The C-terminal domain of this bacterial TonB-family protein poses a problem of mixed chemistry. Across a helix, loops and strands, it presents nonpolar side chains that favor burial alongside charges and backbone groups that need water or a polar partner. A 77-residue minibinder has to accommodate both, here mainly with its second helix.

Target sequence: MREHFTYIRDRIMNNISYPQTARKMGWSGKVTISFVICENGDAEDIKIIQSSGFGILDRSAVETVKKVLPFPEPPLRAEIVIPVVYRLN

Starting binder: NNNPMMSLPSQIEKAIRFRRMAKKLTTIAQLDFAFEIYENHKEVFRDNTSDEEKKKIADEAFEKAKKAYEKRKKELQ

Computed backbone of the complex, before any changes:
Amino acid sequence: MREHFTYIRDRIMNNISYPQTARKMGWSGKVTISFVICENGDAEDIKIIQSSGFGILDRSAVETVKKVLPFPEPPLRAEIVIPVVYRLN
Amino acid sequence: NNNPMMSLPSQIEKAIRFRRMAKKLTTIAQLDFAFEIYENHKEVFRDNTSDEEKKKIADEAFEKAKKAYEKRKKELQ
Repeated sequence: MREHFTYIRDRIMNNISYPQTARKMGWSGKVTISFVICENGDAEDIKIIQSSGFGILDRSAVETVKKVLPFPEPPLRAEIVIPVVYRLN
Repeated sequence: NNNPMMSLPSQIEKAIRFRRMAKKLTTIAQLDFAFEIYENHKEVFRDNTSDEEKKKIADEAFEKAKKAYEKRKKELQ
């Protein structure tokens, strides 16, 4: 089942929404989040390991992880690291 | 930068840790997932490092880890 990591990443990325205030202000950036995926599909120790420079974007990424819980049970407990890019077109 | 994803020594440690873990994992599902996690950590490091020598060293460690992964996957098939 070599698809577990890709599914986790895609589930998060497909559920990211651009905070309205950040969009109006023209704020963009990359936030890198980490969490530990547990064998039961829960996430623990969700944290920002590299800030986008804007707290509202950073919080949006963290809240997205919480919103999509639980994940399908992974084959083992592991640290997941996800770069999340907020880009305006 | 003190972030583990930005540190070359941390990347080397992750490669070594993966190689040790690969010898102990007993299913292809576990092995594939562990390798995907390690590979992603290395890609995040590369994307956040401008030092070409550091990227080259991390890539060399990755190749050793990839060989260990492929060997173990064969043993489990």

All structures and outcomes below are model predictions, plausible but untested by experiment. Each design mutates the baseline, the best binder up to that point.

## Design 1: M5A

M5A is evaluated for its effect on binding, and the prediction is neutral. In the binder's N-terminal loop, M5 rests against target I49 and V81, whereas alanine makes no lasting contact. This nonpolar touch appears dispensable, and the starting binder remains the baseline.

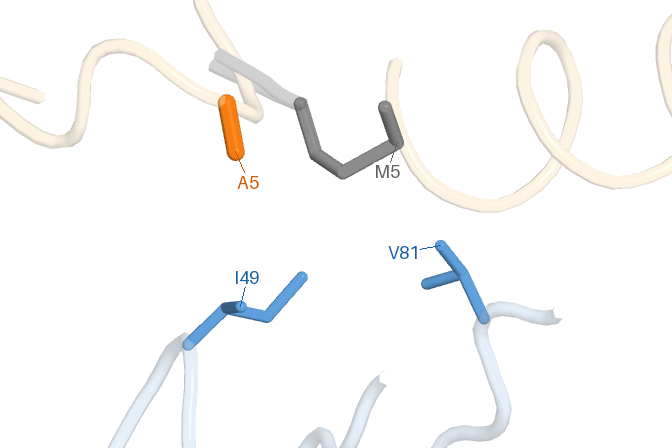
M5A near target I49 and V81, with the old side chain gray, the new one orange and target residues blue. Each close-up shows one of several predicted models, with close polar atoms joined by dashes; only those that persist from model to model count as bonds in the text.

## Design 2: F33M

There is reason to expect that F33M makes binding much weaker. From helix 2, binder F33 reaches a largely nonpolar pocket of target H4, F5, I8, I37, P74, P75, L76 and A78. Methionine retains only H4 and the P74–L76 loop. Binder Q30 gains a hydrogen bond to the target backbone, but binder H41 loses one. A flexible chain probably cannot fill the space as a flat ring does, so F33 stays.

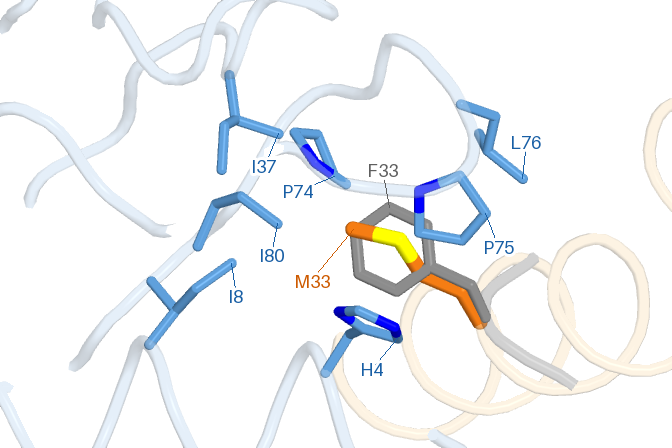
F33M among target H4, I8, I37, P74, P75, L76 and I80.

## Design 3: L25W and I37L

With L25W and I37L, the predicted interaction suffers. The binder shifts pose. Its loop residue 25 trades target L76 for P75 and a hydrogen bond to the E73 backbone, while helix residue 37 keeps target F5 and A78 but loses I80. Either change of shape could be responsible, and neither is retained.

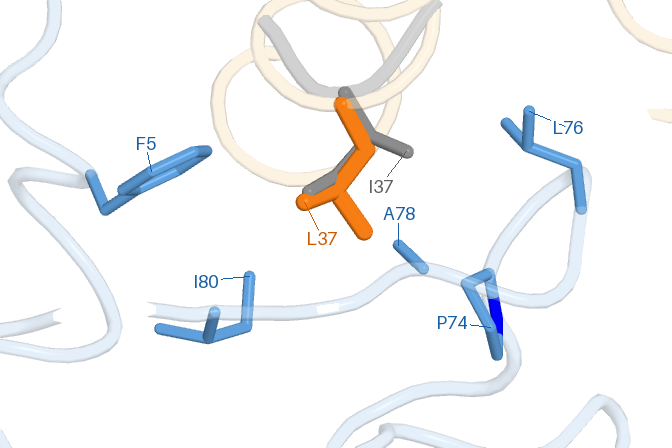
I37L near target F5, A78 and I80, with the old binder overlaid on the new pose.

## Design 4: L25Q and F33V

Given L25Q and F33V, predicted binding drops sharply. No reliable pose emerges. Glutamine replaces the leucine beside target L76 with a polar group, and valine is probably too short for the pocket, but their effects cannot be separated. Both are discarded.

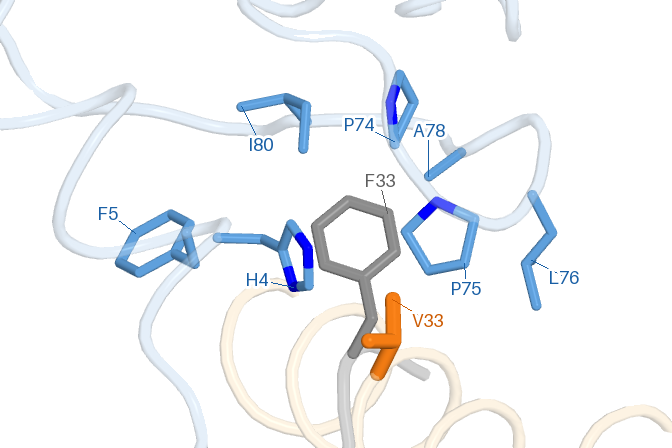
F33V near target H4, F5, P74, P75, L76 and A78.

## Design 5: N40Y

In essence, N40Y leaves predicted binding where it was. On helix 2, asparagine touches target F5 and hydrogen-bonds to the V81 backbone. Tyrosine keeps F5 and adds R9, I82 and P83, while binder H41 takes over the bond to V81. However, binder F33 and I37 both lose target A78, which may cancel the gain. The baseline stands.

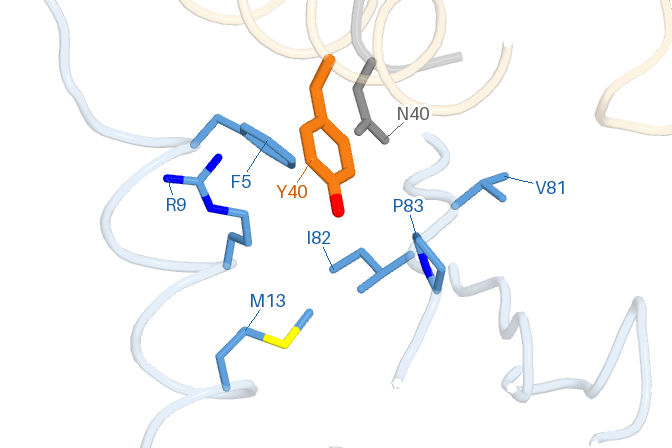
N40Y beside target F5, R9, V81, I82 and P83.

## Design 6: N3Q and M5R

The N3Q, M5R variant has a predicted affinity similar to the baseline's. Binder N3 hydrogen-bonds to the backbone of target I49, which glutamine only grazes. Arginine keeps methionine's contact with I49 but loses V81. The loop again seems tolerant, and neither mutation is adopted.

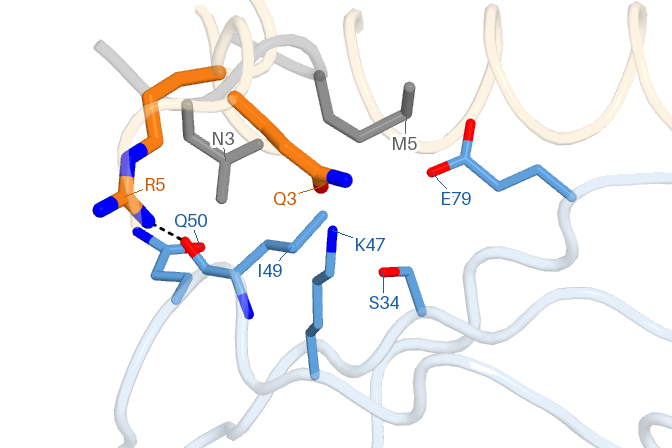
N3Q and M5R near target S34, I49 and E79, with the old binder overlaid on the new pose.

## Design 7: F33Q

When F33Q is evaluated, the prediction is strongly unfavorable. The model cannot place the binder with confidence. An amide is costly to strip of water and likely a poor substitute for the ring among the target's nonpolar side chains. F33 remains.

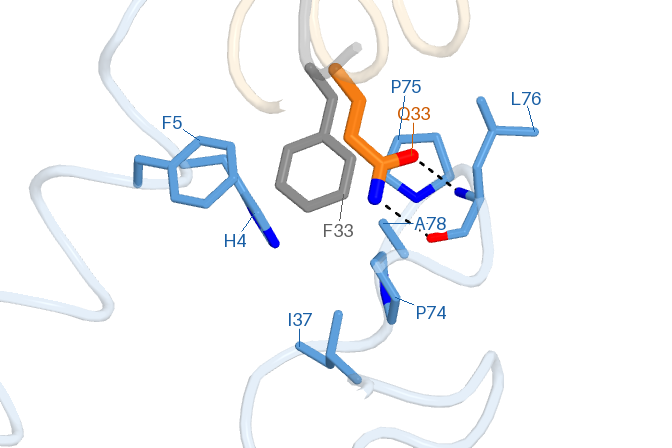
F33Q near target H4, F5, I37, P74, P75, L76 and A78.

## Design 8: N3D and Q30E

N3D with Q30E is expected to weaken binding. Both turn amides into acids. Binder residue 3 loses its hydrogen bond to target I49, and residue 30, on helix 2, keeps target L76 but loses P75. Binder E39 gains a salt bridge to target R2, yet F33 loses target F5, I8 and I37. Poorer seating of the ring may outweigh the new charge pair, and the mutations are dropped.

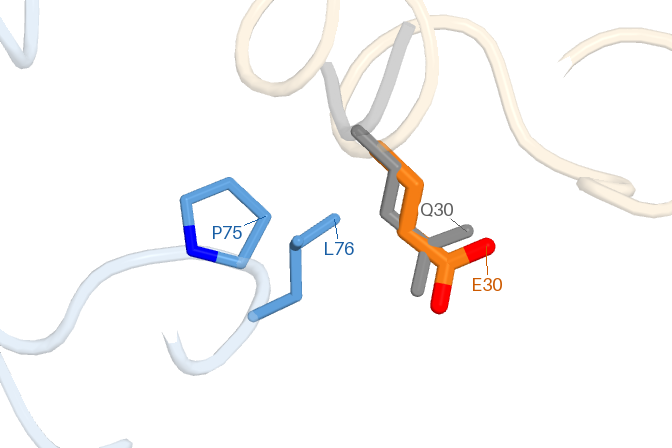
Q30E beside target P75 and L76.

## Design 9: A29S

The modelled interaction is essentially unaffected by A29S. Serine, like alanine, lies against target P75 from helix 2. The added hydroxyl seems small enough to fit without contributing, so the baseline keeps alanine.

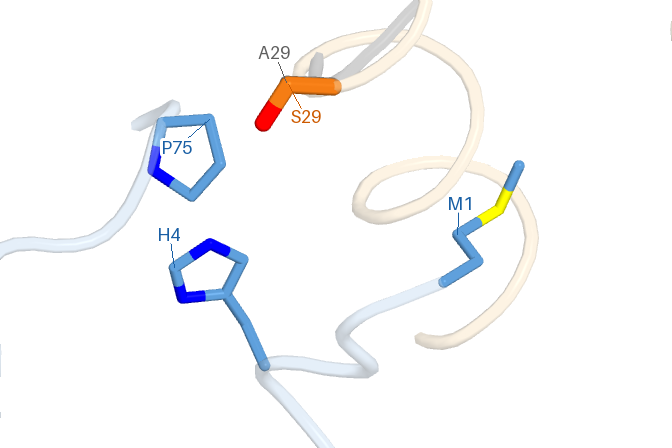
A29S near target M1, H4 and P75.

## Design 10: F33L and E36D

Given F33L and E36D, predicted binding falls steeply. Leucine keeps target H4, F5, P75 and L76 but misses I8, I37, P74 and A78, and neighboring binder residues also lose contacts. One helical turn away, D36 keeps glutamate's contacts with target R2 and F5 and adds a salt bridge to R2. The earlier single mutations make the missing ring the likelier cause. The pair is rejected.

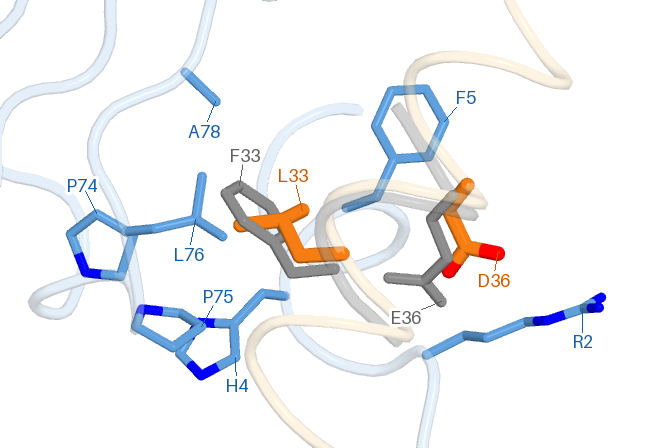
F33L and E36D near target R2, H4, F5, P75 and L76.

## Design 11: F33I and E36D

F33I with E36D pushes predicted binding far downward. The binder settles differently, with isoleucine against target I8, I37, P72 and P74, and D36 hydrogen-bonded to the backbone of target T6, Y7 and I8. Nonpolar character alone seems insufficient to hold residue 33 in place. The baseline is unchanged.

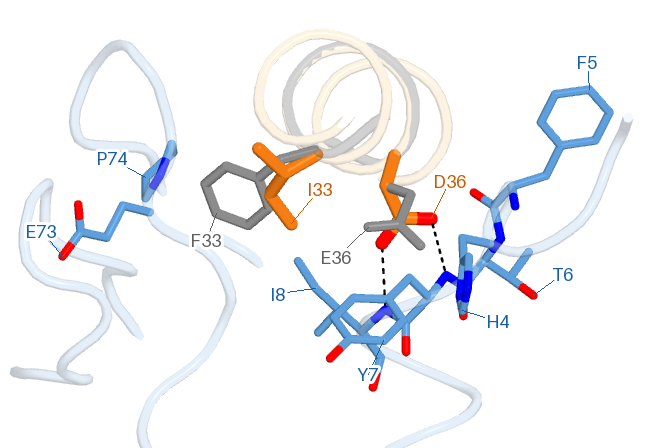
F33I and E36D near target F5, T6, Y7, I8 and P74, with the old binder overlaid on the new pose.

## Design 12: Q11M and N48L

The Q11M, N48L variant has a higher predicted affinity than the baseline. Residue 11, in binder helix 1, has no persistent target contact in either form. On helix 2, N48 only brushes target K30 and Q50, whereas leucine sits against Q50, and binder D47 gains a salt bridge to K30. Firmer packing here is a plausible explanation, although an indirect effect of M11 cannot be excluded. Both mutations enter the baseline.

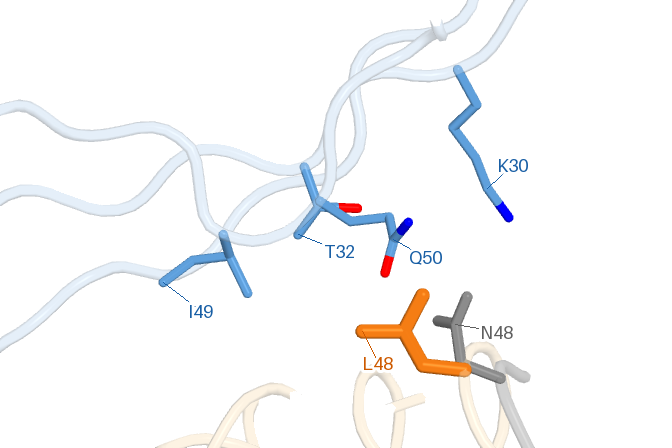
N48L near target K30, T32, I49 and Q50.

## Design 13: N40S

Evaluated on this baseline, N40S is predicted to be favorable. Serine keeps the contact with target F5 and gives up the hydrogen bond to the V81 backbone. The contacts do not explain the gain, and simple crowding is doubtful because the larger tyrosine was tolerated. S40 is carried forward.

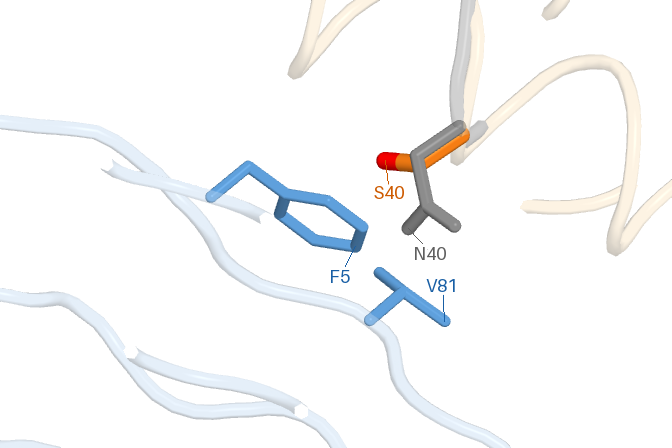
N40S beside target F5 and V81.

## Design 14: E36Q and K54E

E36Q with K54E is expected to make binding neither stronger nor weaker. In this baseline, binder E36 lies close to the like charge of target E3. Glutamine hydrogen-bonds to E3 instead and still touches F5. Residue 54, in binder helix 3, has no stable target contact either way. Easing the repulsion brings no evident net benefit in this pair, which is set aside.

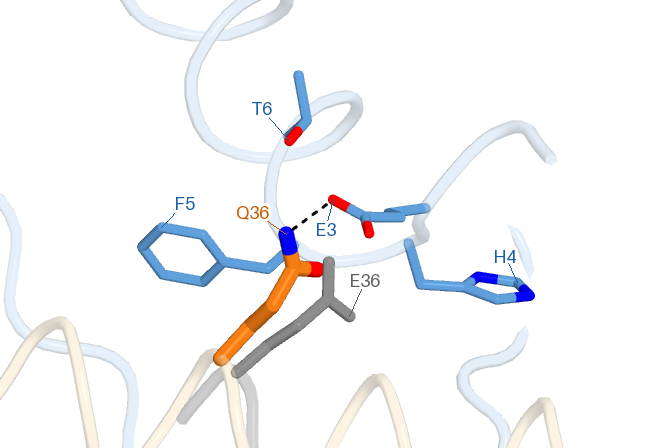
E36Q near target E3, H4, F5 and T6.

## Design 15: N3L and H41N

The predicted interaction suffers with N3L and H41N. Binder residue 3 loses target I49. On helix 2, asparagine keeps histidine's hydrogen bond to the target E79 backbone and adds one to V81, but no longer packs against E79. Despite new polar contacts elsewhere, binder M5, M6 and F33 lose target E79, V81 and I8, respectively. Lost packing may outweigh these gains, and neither mutation is kept.

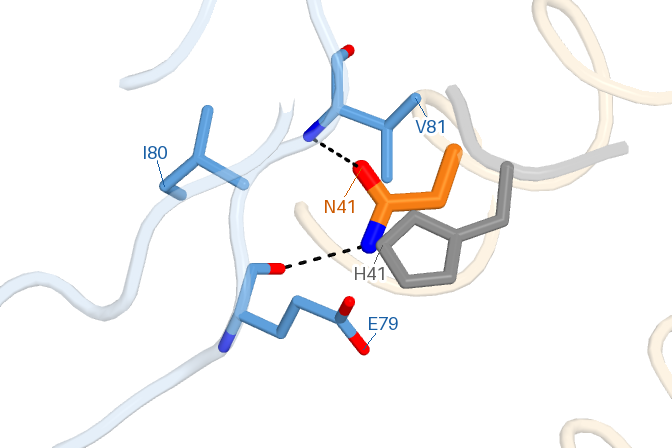
H41N beside target E79, I80 and V81.

## Design 16: E36D and I37V

Given E36D and I37V, predicted binding rises. The shorter acid leaves target E3, forms a salt bridge with R2 and keeps F5. Valine holds target A78 but releases I80, and binder V44 gains target T32. Exchanging repulsion for attraction plausibly helps, now that F33 is in place, though valine's share is unknown. The pair joins the baseline.

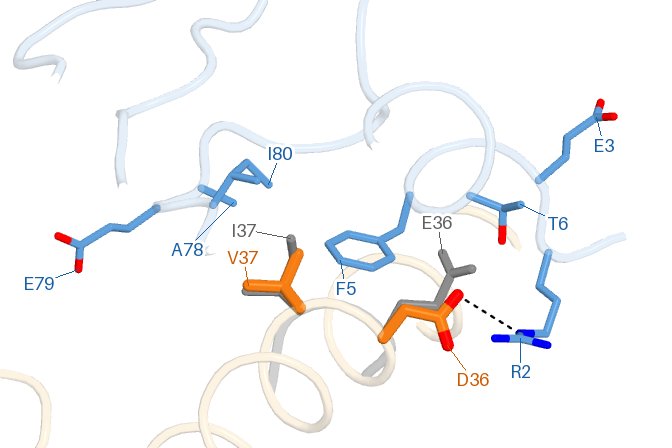
E36D and I37V near target R2, E3, F5, A78 and I80.

## Design 17: D32W and L48N

D32W with L48N pushes predicted binding sharply downward. No dependable pose remains. Tryptophan replaces a helix 2 acid beside target R2 with a bulky neutral ring, and asparagine removes the leucine against target Q50. Either could account for the loss, so both are discarded.

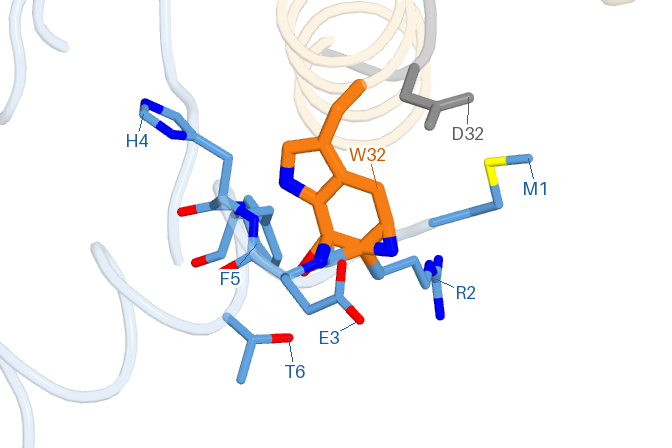
D32W near target M1, R2, E3 and H4.

## The resulting binder

Design 16 is the best overall, carrying Q11M, E36D, I37V, N40S and N48L. It is predicted to bind far better than the starting binder, with a confidently modelled interface.

Final binder: NNNPMMSLPSMIEKAIRFRRMAKKLTTIAQLDFAFDVYESHKEVFRDLTSDEEKKKIADEAFEKAKKAYEKRKKELQ

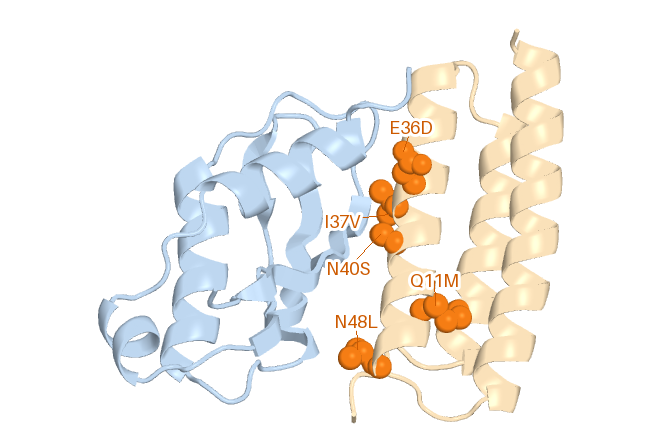
The final complex, with the target pale blue, the binder pale orange and the mutated side chains as orange spheres.

## What the target wants

Above all, the predictions favor phenylalanine at binder position 33, between target H4, F5 and I8 and the P74–A78 stretch. Every design with an aliphatic or polar replacement fares far worse. Binder L25 and Q30 flank it at target L76, while H41 and V44 follow the E79–P83 strand, supplying a backbone hydrogen bond and nonpolar packing.

Around this core, the models favor serine at binder position 40 and, on evidence from paired mutations, aspartate at 36 facing target R2, valine at 37 against A78, and leucine at 48 against Q50. Binder D32 and D47 place acids beside target R2 and K30. Binder positions 5 and 29 tolerate the changes tried. The predictions argue against bulky rings at 25 or 32 and acids at 3 and 30, though these too were tested only in pairs, and against gaining polar contacts at the expense of packing around F33.